User: I have a 78-residue minibinder designed against a single-stranded DNA endonuclease from Alphaproteobacteria.

Target: MDLILPEQASRLRTQFEDESVDQPPLVKLFCPWGAGTWLLSGLTEDDALGLGLCDLGLGFPELGYVSLDELRRIKGPFGLTIERDLSFEALTTLTVYAEAARMAEGVVEDRASLEAAFARLERRAKEDRRVLKARML

Starting design: GPEEQEQFAEELEEALHQLVDIYFDYLRLYFHKEIDKGENAEELKAEIDADLDAMKKIFEEAMVEKIKALREAFAAAN

Co-folded model of the target and the binder:
Amino acid sequence: MDLILPEQASRLRTQFEDESVDQPPLVKLFCPWGAGTWLLSGLTEDDALGLGLCDLGLGFPELGYVSLDELRRIKGPFGLTIERDLSFEALTTLTVYAEAARMAEGVVEDRASLEAAFARLERRAKEDRRVLKARML
Amino acid sequence: GPEEQEQFAEELEEALHQLVDIYFDYLRLYFHKEIDKGENAEELKAEIDADLDAMKKIFEEAMVEKIKALREAFAAAN
Repeated sequence: MDLILPEQASRLRTQFEDESVDQPPLVKLFCPWGAGTWLLSGLTEDDALGLGLCDLGLGFPELGYVSLDELRRIKGPFGLTIERDLSFEALTTLTVYAEAARMAEGVVEDRASLEAAFARLERRAKEDRRVLKARML
Repeated sequence: GPEEQEQFAEELEEALHQLVDIYFDYLRLYFHKEIDKGENAEELKAEIDADLDAMKKIFEEAMVEKIKALREAFAAAN
């Protein structure tokens, strides 16, 4: 199974170049033998490194890089390999997924978790703006 | 059977070791690239490297416990 389709790779490279936008994940990879999820929003120009939210099911999801060639070489039980989720469609941006994952200690995809994470990020942004305005007076 | 159960546990453990190594190697790369955008890069890299090393040890311990629990569950089922 191809981890990333050519069309997906093109979109991921374009997203990676635009650092001013909080990009949605476009590709979800997973371990069919257990916990392990990658939500990718970027890909380096040489297609070697994906950028996204990484979760091994050990309680510490985090943004990072991942080598696609190293993931392709991973062999799990029964000769299983890491797979692409064929039905994945992002509901929101990577930053919201990452906040929701920090709150849950693992990647979550349900609307309620993502909405709670979005609300938390919005409250933080409002507080930061209020602090800055107070300092200007 | 018992032989298949142990083969599964060994293969799972090997895959998890590889994934933990990949996870921390590339998480380090990510943070180093972000740190290089700002000031005090050498000091901040030393701090993040220490934090990541400590967290990797926690992950390795959690993985050992997960595999131990799996083997115990297999033994109870036999």

How does it sit on the target?

Advisor: Every structure and binding outcome here is computed rather than measured. The binder's first helix supplies most of the interface. Its Phe8 and Glu11 meet the target loop at Pro77 and Phe78, its Leu19 lies against target Trp38, Leu56 and Ile74, and its Tyr26 and Tyr30 cover the strand around target Tyr65. From the second helix, Phe59 rests on target Leu56, Leu58 and Phe60.

User: What does L29G do in the first helix?

Advisor: L29G underperforms the starting design in silico. Leucine leans on target Tyr65, whereas glycine makes no lasting contact, and binder Tyr26 also loses its hydrogen bond to target Glu70. Lost packing and a more flexible helix may both contribute.

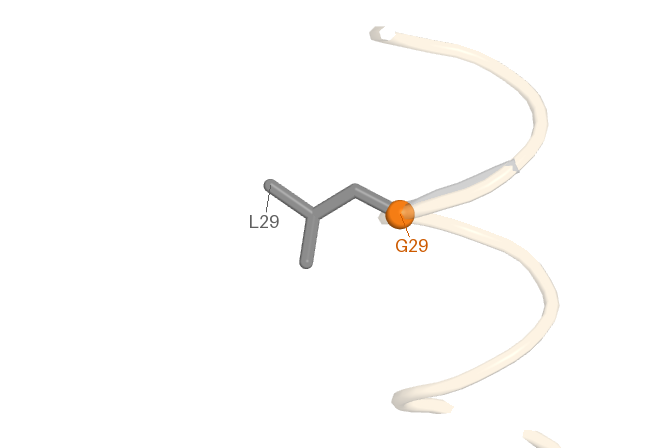
L29G, with the old binder overlaid on the new pose and no target residue near enough to draw; close-ups show old side chains in gray, new ones in orange and target residues in blue. These views use one predicted model apiece and draw its polar contacts as dashes; some don't hold up in repeat predictions, and the text doesn't count them.

User: And Y26Q, a turn earlier?

Advisor: Y26Q is expected to reduce affinity sharply. Glutamine keeps target Tyr65 and Val66 and reaches Cys54, but gives up Leu49, Ser67 and the hydrogen bond to Glu70. Binder Asp25 also ends up near target Glu70, so repulsion may compound the poorly replaced contacts.

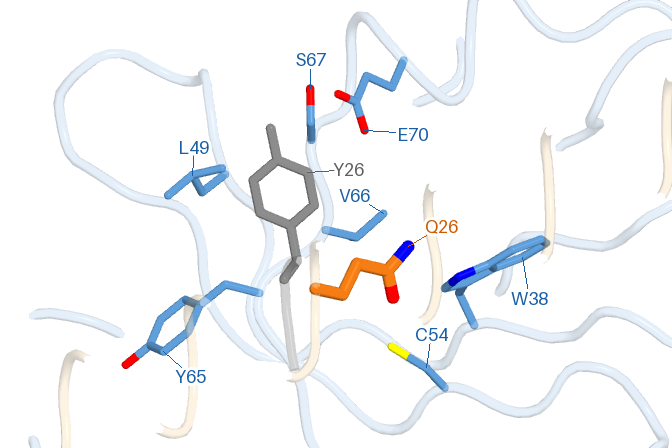
Y26Q among target Leu49, Cys54, Tyr65, Val66, Ser67 and Glu70.

User: How does L29N fare?

Advisor: L29N underperforms the start in silico. Like glycine, asparagine loses target Tyr65, and the bond from binder Tyr26 to target Glu70 disappears again. Both variants suggest that this position prefers a nonpolar, helix-friendly residue.

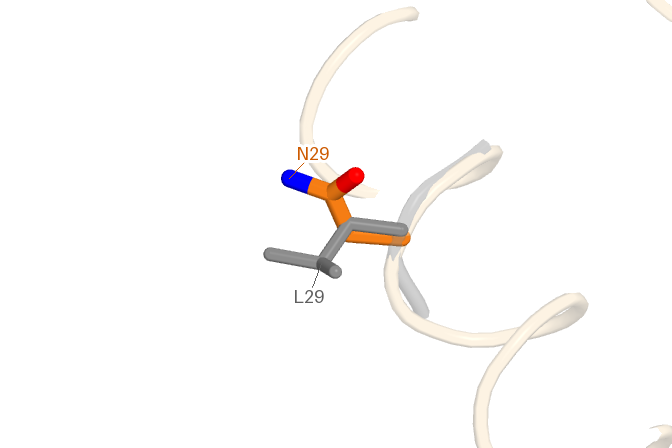
L29N, with the old binder overlaid on the new pose and no target residue near enough to draw.

User: What about M63V in the second helix?

Advisor: M63V is expected to enhance affinity, and it is carried forward. Methionine has no stable partner, while valine just grazes target Leu58. Binder Gln7 gains target Phe78, and binder Ala15 eases off target Trp33. These small shifts don't clearly explain the gain.

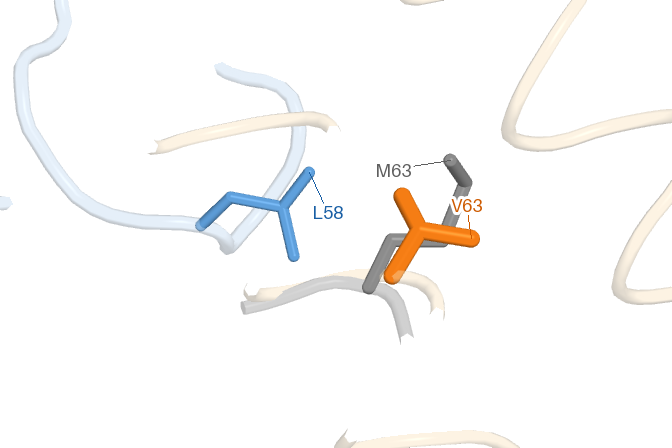
M63V beside target Leu58.

User: Does Q18M in the first helix make a difference?

Advisor: Q18M leaves predicted affinity about level with the M63V design, so glutamine stays. Either side chain lies against target Ile74, and making that contact more hydrophobic seems to add little.

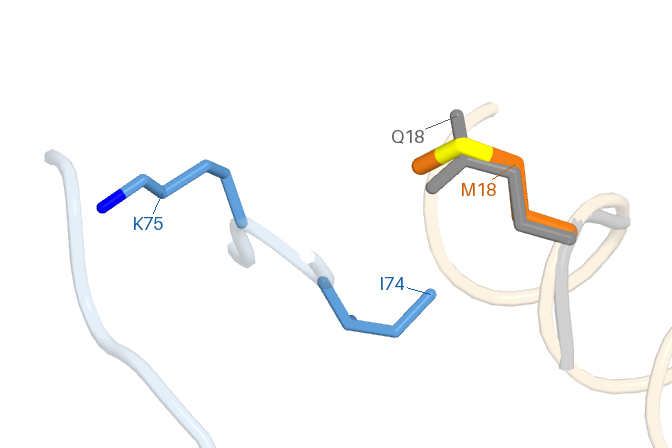
Q18M beside target Ile74 and Lys75.

User: What happens next door with L19I?

Advisor: In silico, L19I underperforms the best design so far. Isoleucine retains target Trp38, Leu56 and Ile74 and adds Trp33, but binder Gln18 and Gln7 lose target Ile74 and Phe78, respectively. Branching close to the backbone may alter how the helix settles on this hydrophobic patch.

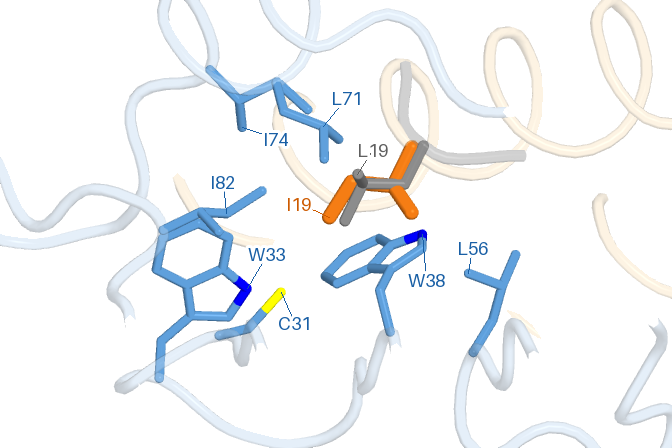
L19I among target Trp33, Trp38, Leu56 and Ile74.

User: And E11T, earlier in that helix?

Advisor: E11T is expected to reduce affinity. Glutamate touches target Pro77 and hydrogen-bonds to the backbone of Phe78. Threonine touches target Gly76 and Pro77 but lacks that bond, probably because it is too short.

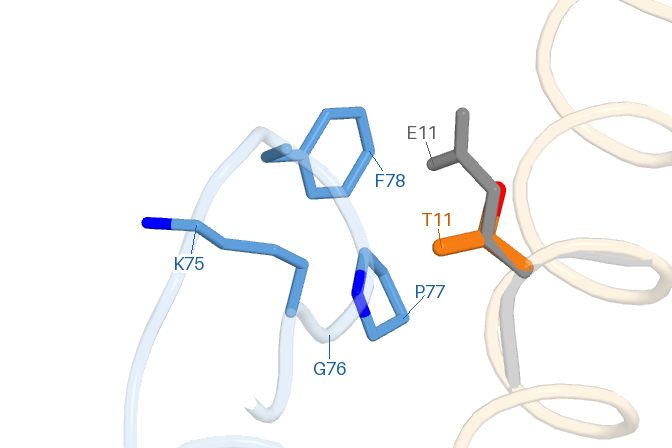
E11T at the target loop from Lys75 to Phe78.

User: How does I22H, midway along the interface, compare?

Advisor: I22H roughly matches the best design so far in silico and is not kept. Isoleucine contacts target Glu70 and Ile74. Histidine keeps the former, trades the latter for target Val66 and Leu71, and hydrogen-bonds to the Ser67 backbone. Binder Tyr26 meanwhile loses target Val66, so gains and losses may cancel.

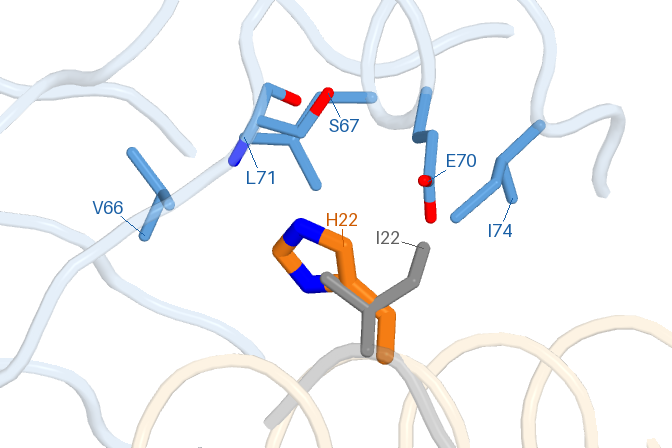
I22H among target Val66, Ser67, Glu70, Leu71 and Ile74.

User: What does Y30W do?

Advisor: Y30W underperforms by a wide margin in silico. Tyrosine lies across target Leu51, Leu63, Gly64 and Tyr65, and tryptophan keeps all but Leu63. The larger ring may fit this strand poorly, though that loss alone hardly explains so large a drop.

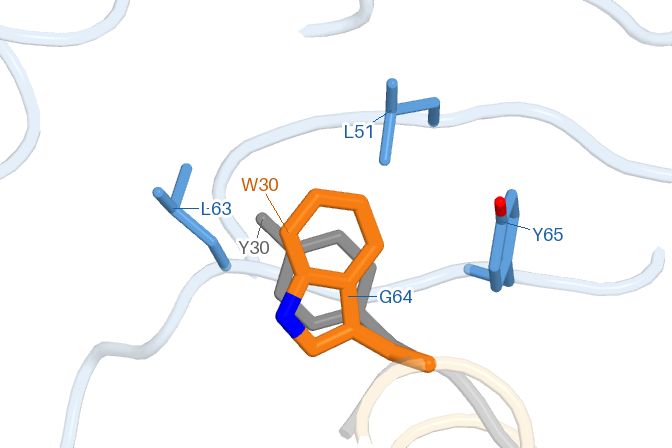
Y30W against target Leu51, Leu63, Gly64 and Tyr65.

User: And A15W?

Advisor: A15W is expected to reduce affinity greatly. Alanine, on the first helix, sits just within reach of target Trp33, Ile74, Lys75 and Gly76. With tryptophan the binder cannot be placed reliably, so its contacts are unknown. Lack of room is a plausible cause.

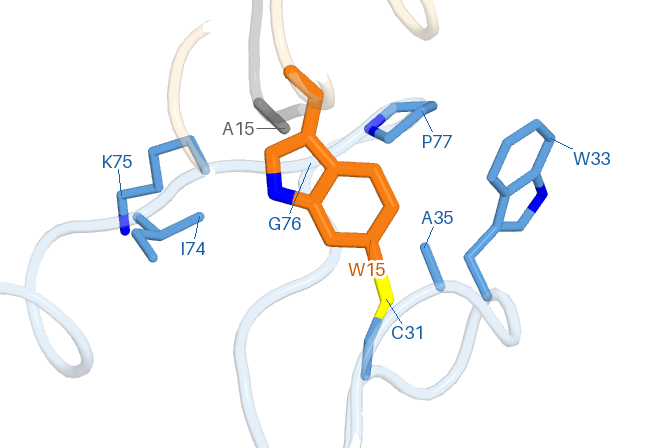
A15W with target Trp33, Ile74, Lys75 and Gly76.

User: What comes of L27N?

Advisor: L27N outperforms the best design so far in silico and joins M63V. Leucine rests against the charged target Glu62, whereas asparagine contacts target Tyr65 and hydrogen-bonds to its backbone. An amide suits exposed strand backbone, which may explain the gain. Packing shifts elsewhere too: binder Leu16 and Ile58 pick up target Leu58 and Phe60, respectively, while binder Leu12 leaves target Trp33 and Pro77.

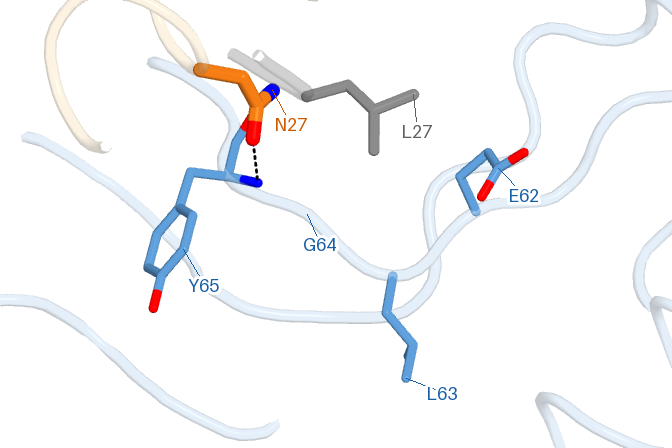
L27N along the target strand from Glu62 to Tyr65.

User: How about F59V in the second helix?

Advisor: With F59V, affinity is expected to be much reduced. Phenylalanine spans target Leu56, Leu58 and Phe60, but valine reaches only Phe60, and binder Leu16 loses target Leu58. This greasy loop appears to need a large side chain to cover it.

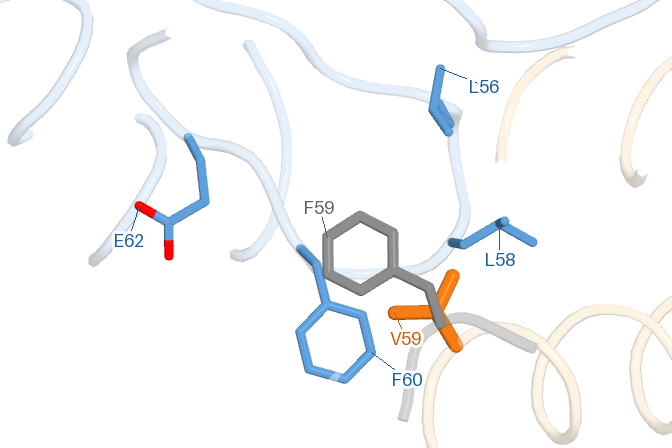
F59V facing target Leu56, Leu58 and Phe60.

User: What does reversing a charge with E4K do?

Advisor: E4K makes little difference in silico, so glutamate remains. Near the binder's N-terminus, glutamate only brushes target Phe78, while lysine lies more fully against it. The contact is probably too peripheral to matter.

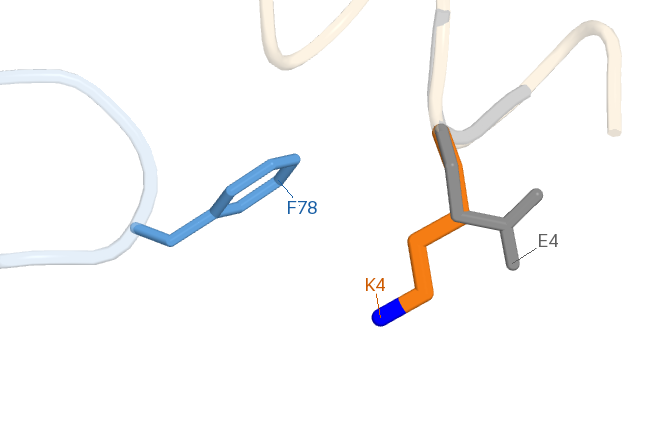
E4K beside target Phe78.

User: And Y26S?

Advisor: Y26S is expected to enhance affinity, and it is kept alongside M63V and L27N. Tyrosine here contacts target Leu49 and Ser67 and hydrogen-bonds to Glu70. Serine instead touches target Val66 and bonds to the Ser67 backbone, while binder Ile22, Leu29 and Tyr30 gain target Leu71, Asp47 and Thr44, respectively. A short polar residue may let the helix nestle closer. The longer glutamine makes no such backbone bond, although that variant also lacks M63V and L27N.

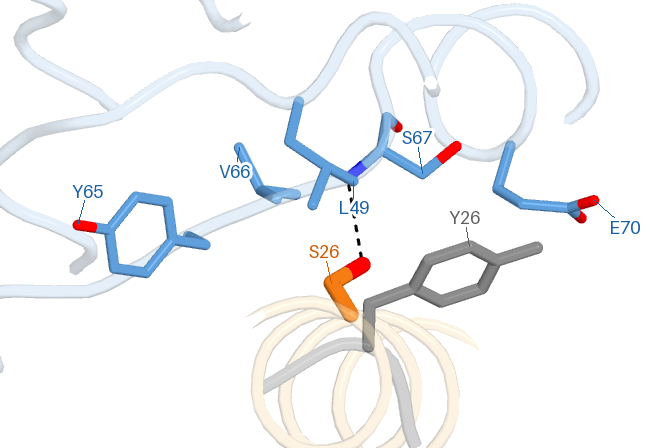
Y26S among target Leu49, Tyr65, Val66, Ser67 and Glu70.

User: How does Q18Y do?

Advisor: Q18Y performs about as well in silico as the best design so far and is not adopted. Tyrosine keeps glutamine's contact with target Ile74 and adds a hydrogen bond to Glu70. However, binder Ile22 loses target Ile74, and binder Lys33 loses its salt bridge to target Asp47, perhaps offsetting the new bond.

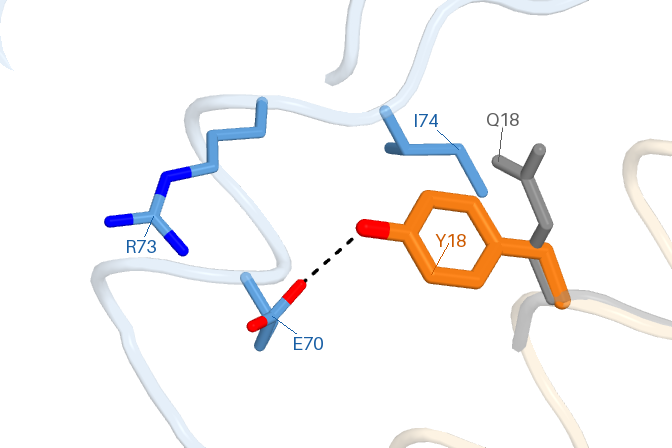
Q18Y near target Glu70, Arg73 and Ile74.

User: What about A15D?

Advisor: A15D underperforms in silico. Like alanine, aspartate only skims target Trp33, Lys75 and Gly76, and it adds a light touch on Pro77. Binder Ile22 loses target Leu71, and binder Leu29 and Lys33 lose target Asp47. Together with A15W, this suggests a spot that tolerates added bulk or charge poorly.

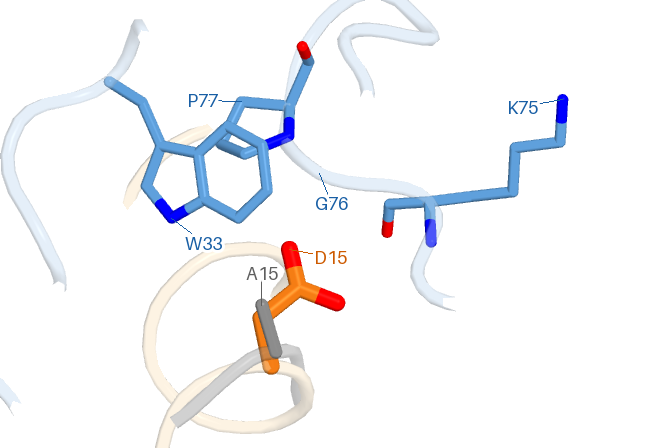
A15D near target Trp33, Lys75, Gly76 and Pro77.

User: Which design is best overall?

Advisor: The one carrying M63V, L27N and Y26S far outperforms the start in silico, and its interface is predicted with confidence.

Final design: GPEEQEQFAEELEEALHQLVDIYFDSNRLYFHKEIDKGENAEELKAEIDADLDAMKKIFEEAVVEKIKALREAFAAAN

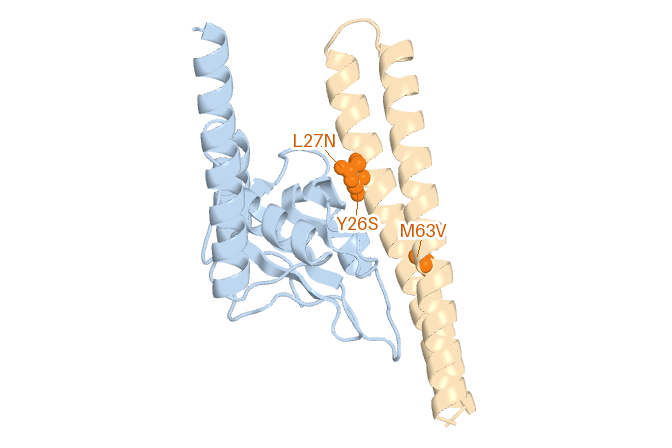
The whole final complex, with the target in pale blue, the binder in pale orange and the side chains changed by Y26S, L27N and M63V as orange spheres.

User: So what does this target want from a binder?

Advisor: The predictions favor hydrophobic anchors combined with hydrogen bonds to the target's backbone. The binder's anchors are Leu19 on target Trp38, Leu56 and Ile74; Tyr30 and the nonpolar Leu29 around target Leu49; and a large Phe59, with Val63 nearby, on the loop bearing target Leu58 and Phe60. The backbone bonds come from a long Glu11, reaching target Phe78, and from the short, polar Ser26 and Asn27, reaching target Ser67 and Tyr65.

Binder positions 4, 18 and 22 accept the changes tried without predicted benefit. The predictions favor keeping binder position 15 small and uncharged, and avoiding threonine at 11, isoleucine at 19, glutamine at 26, glycine or asparagine at 29, tryptophan at 30 and valine at 59.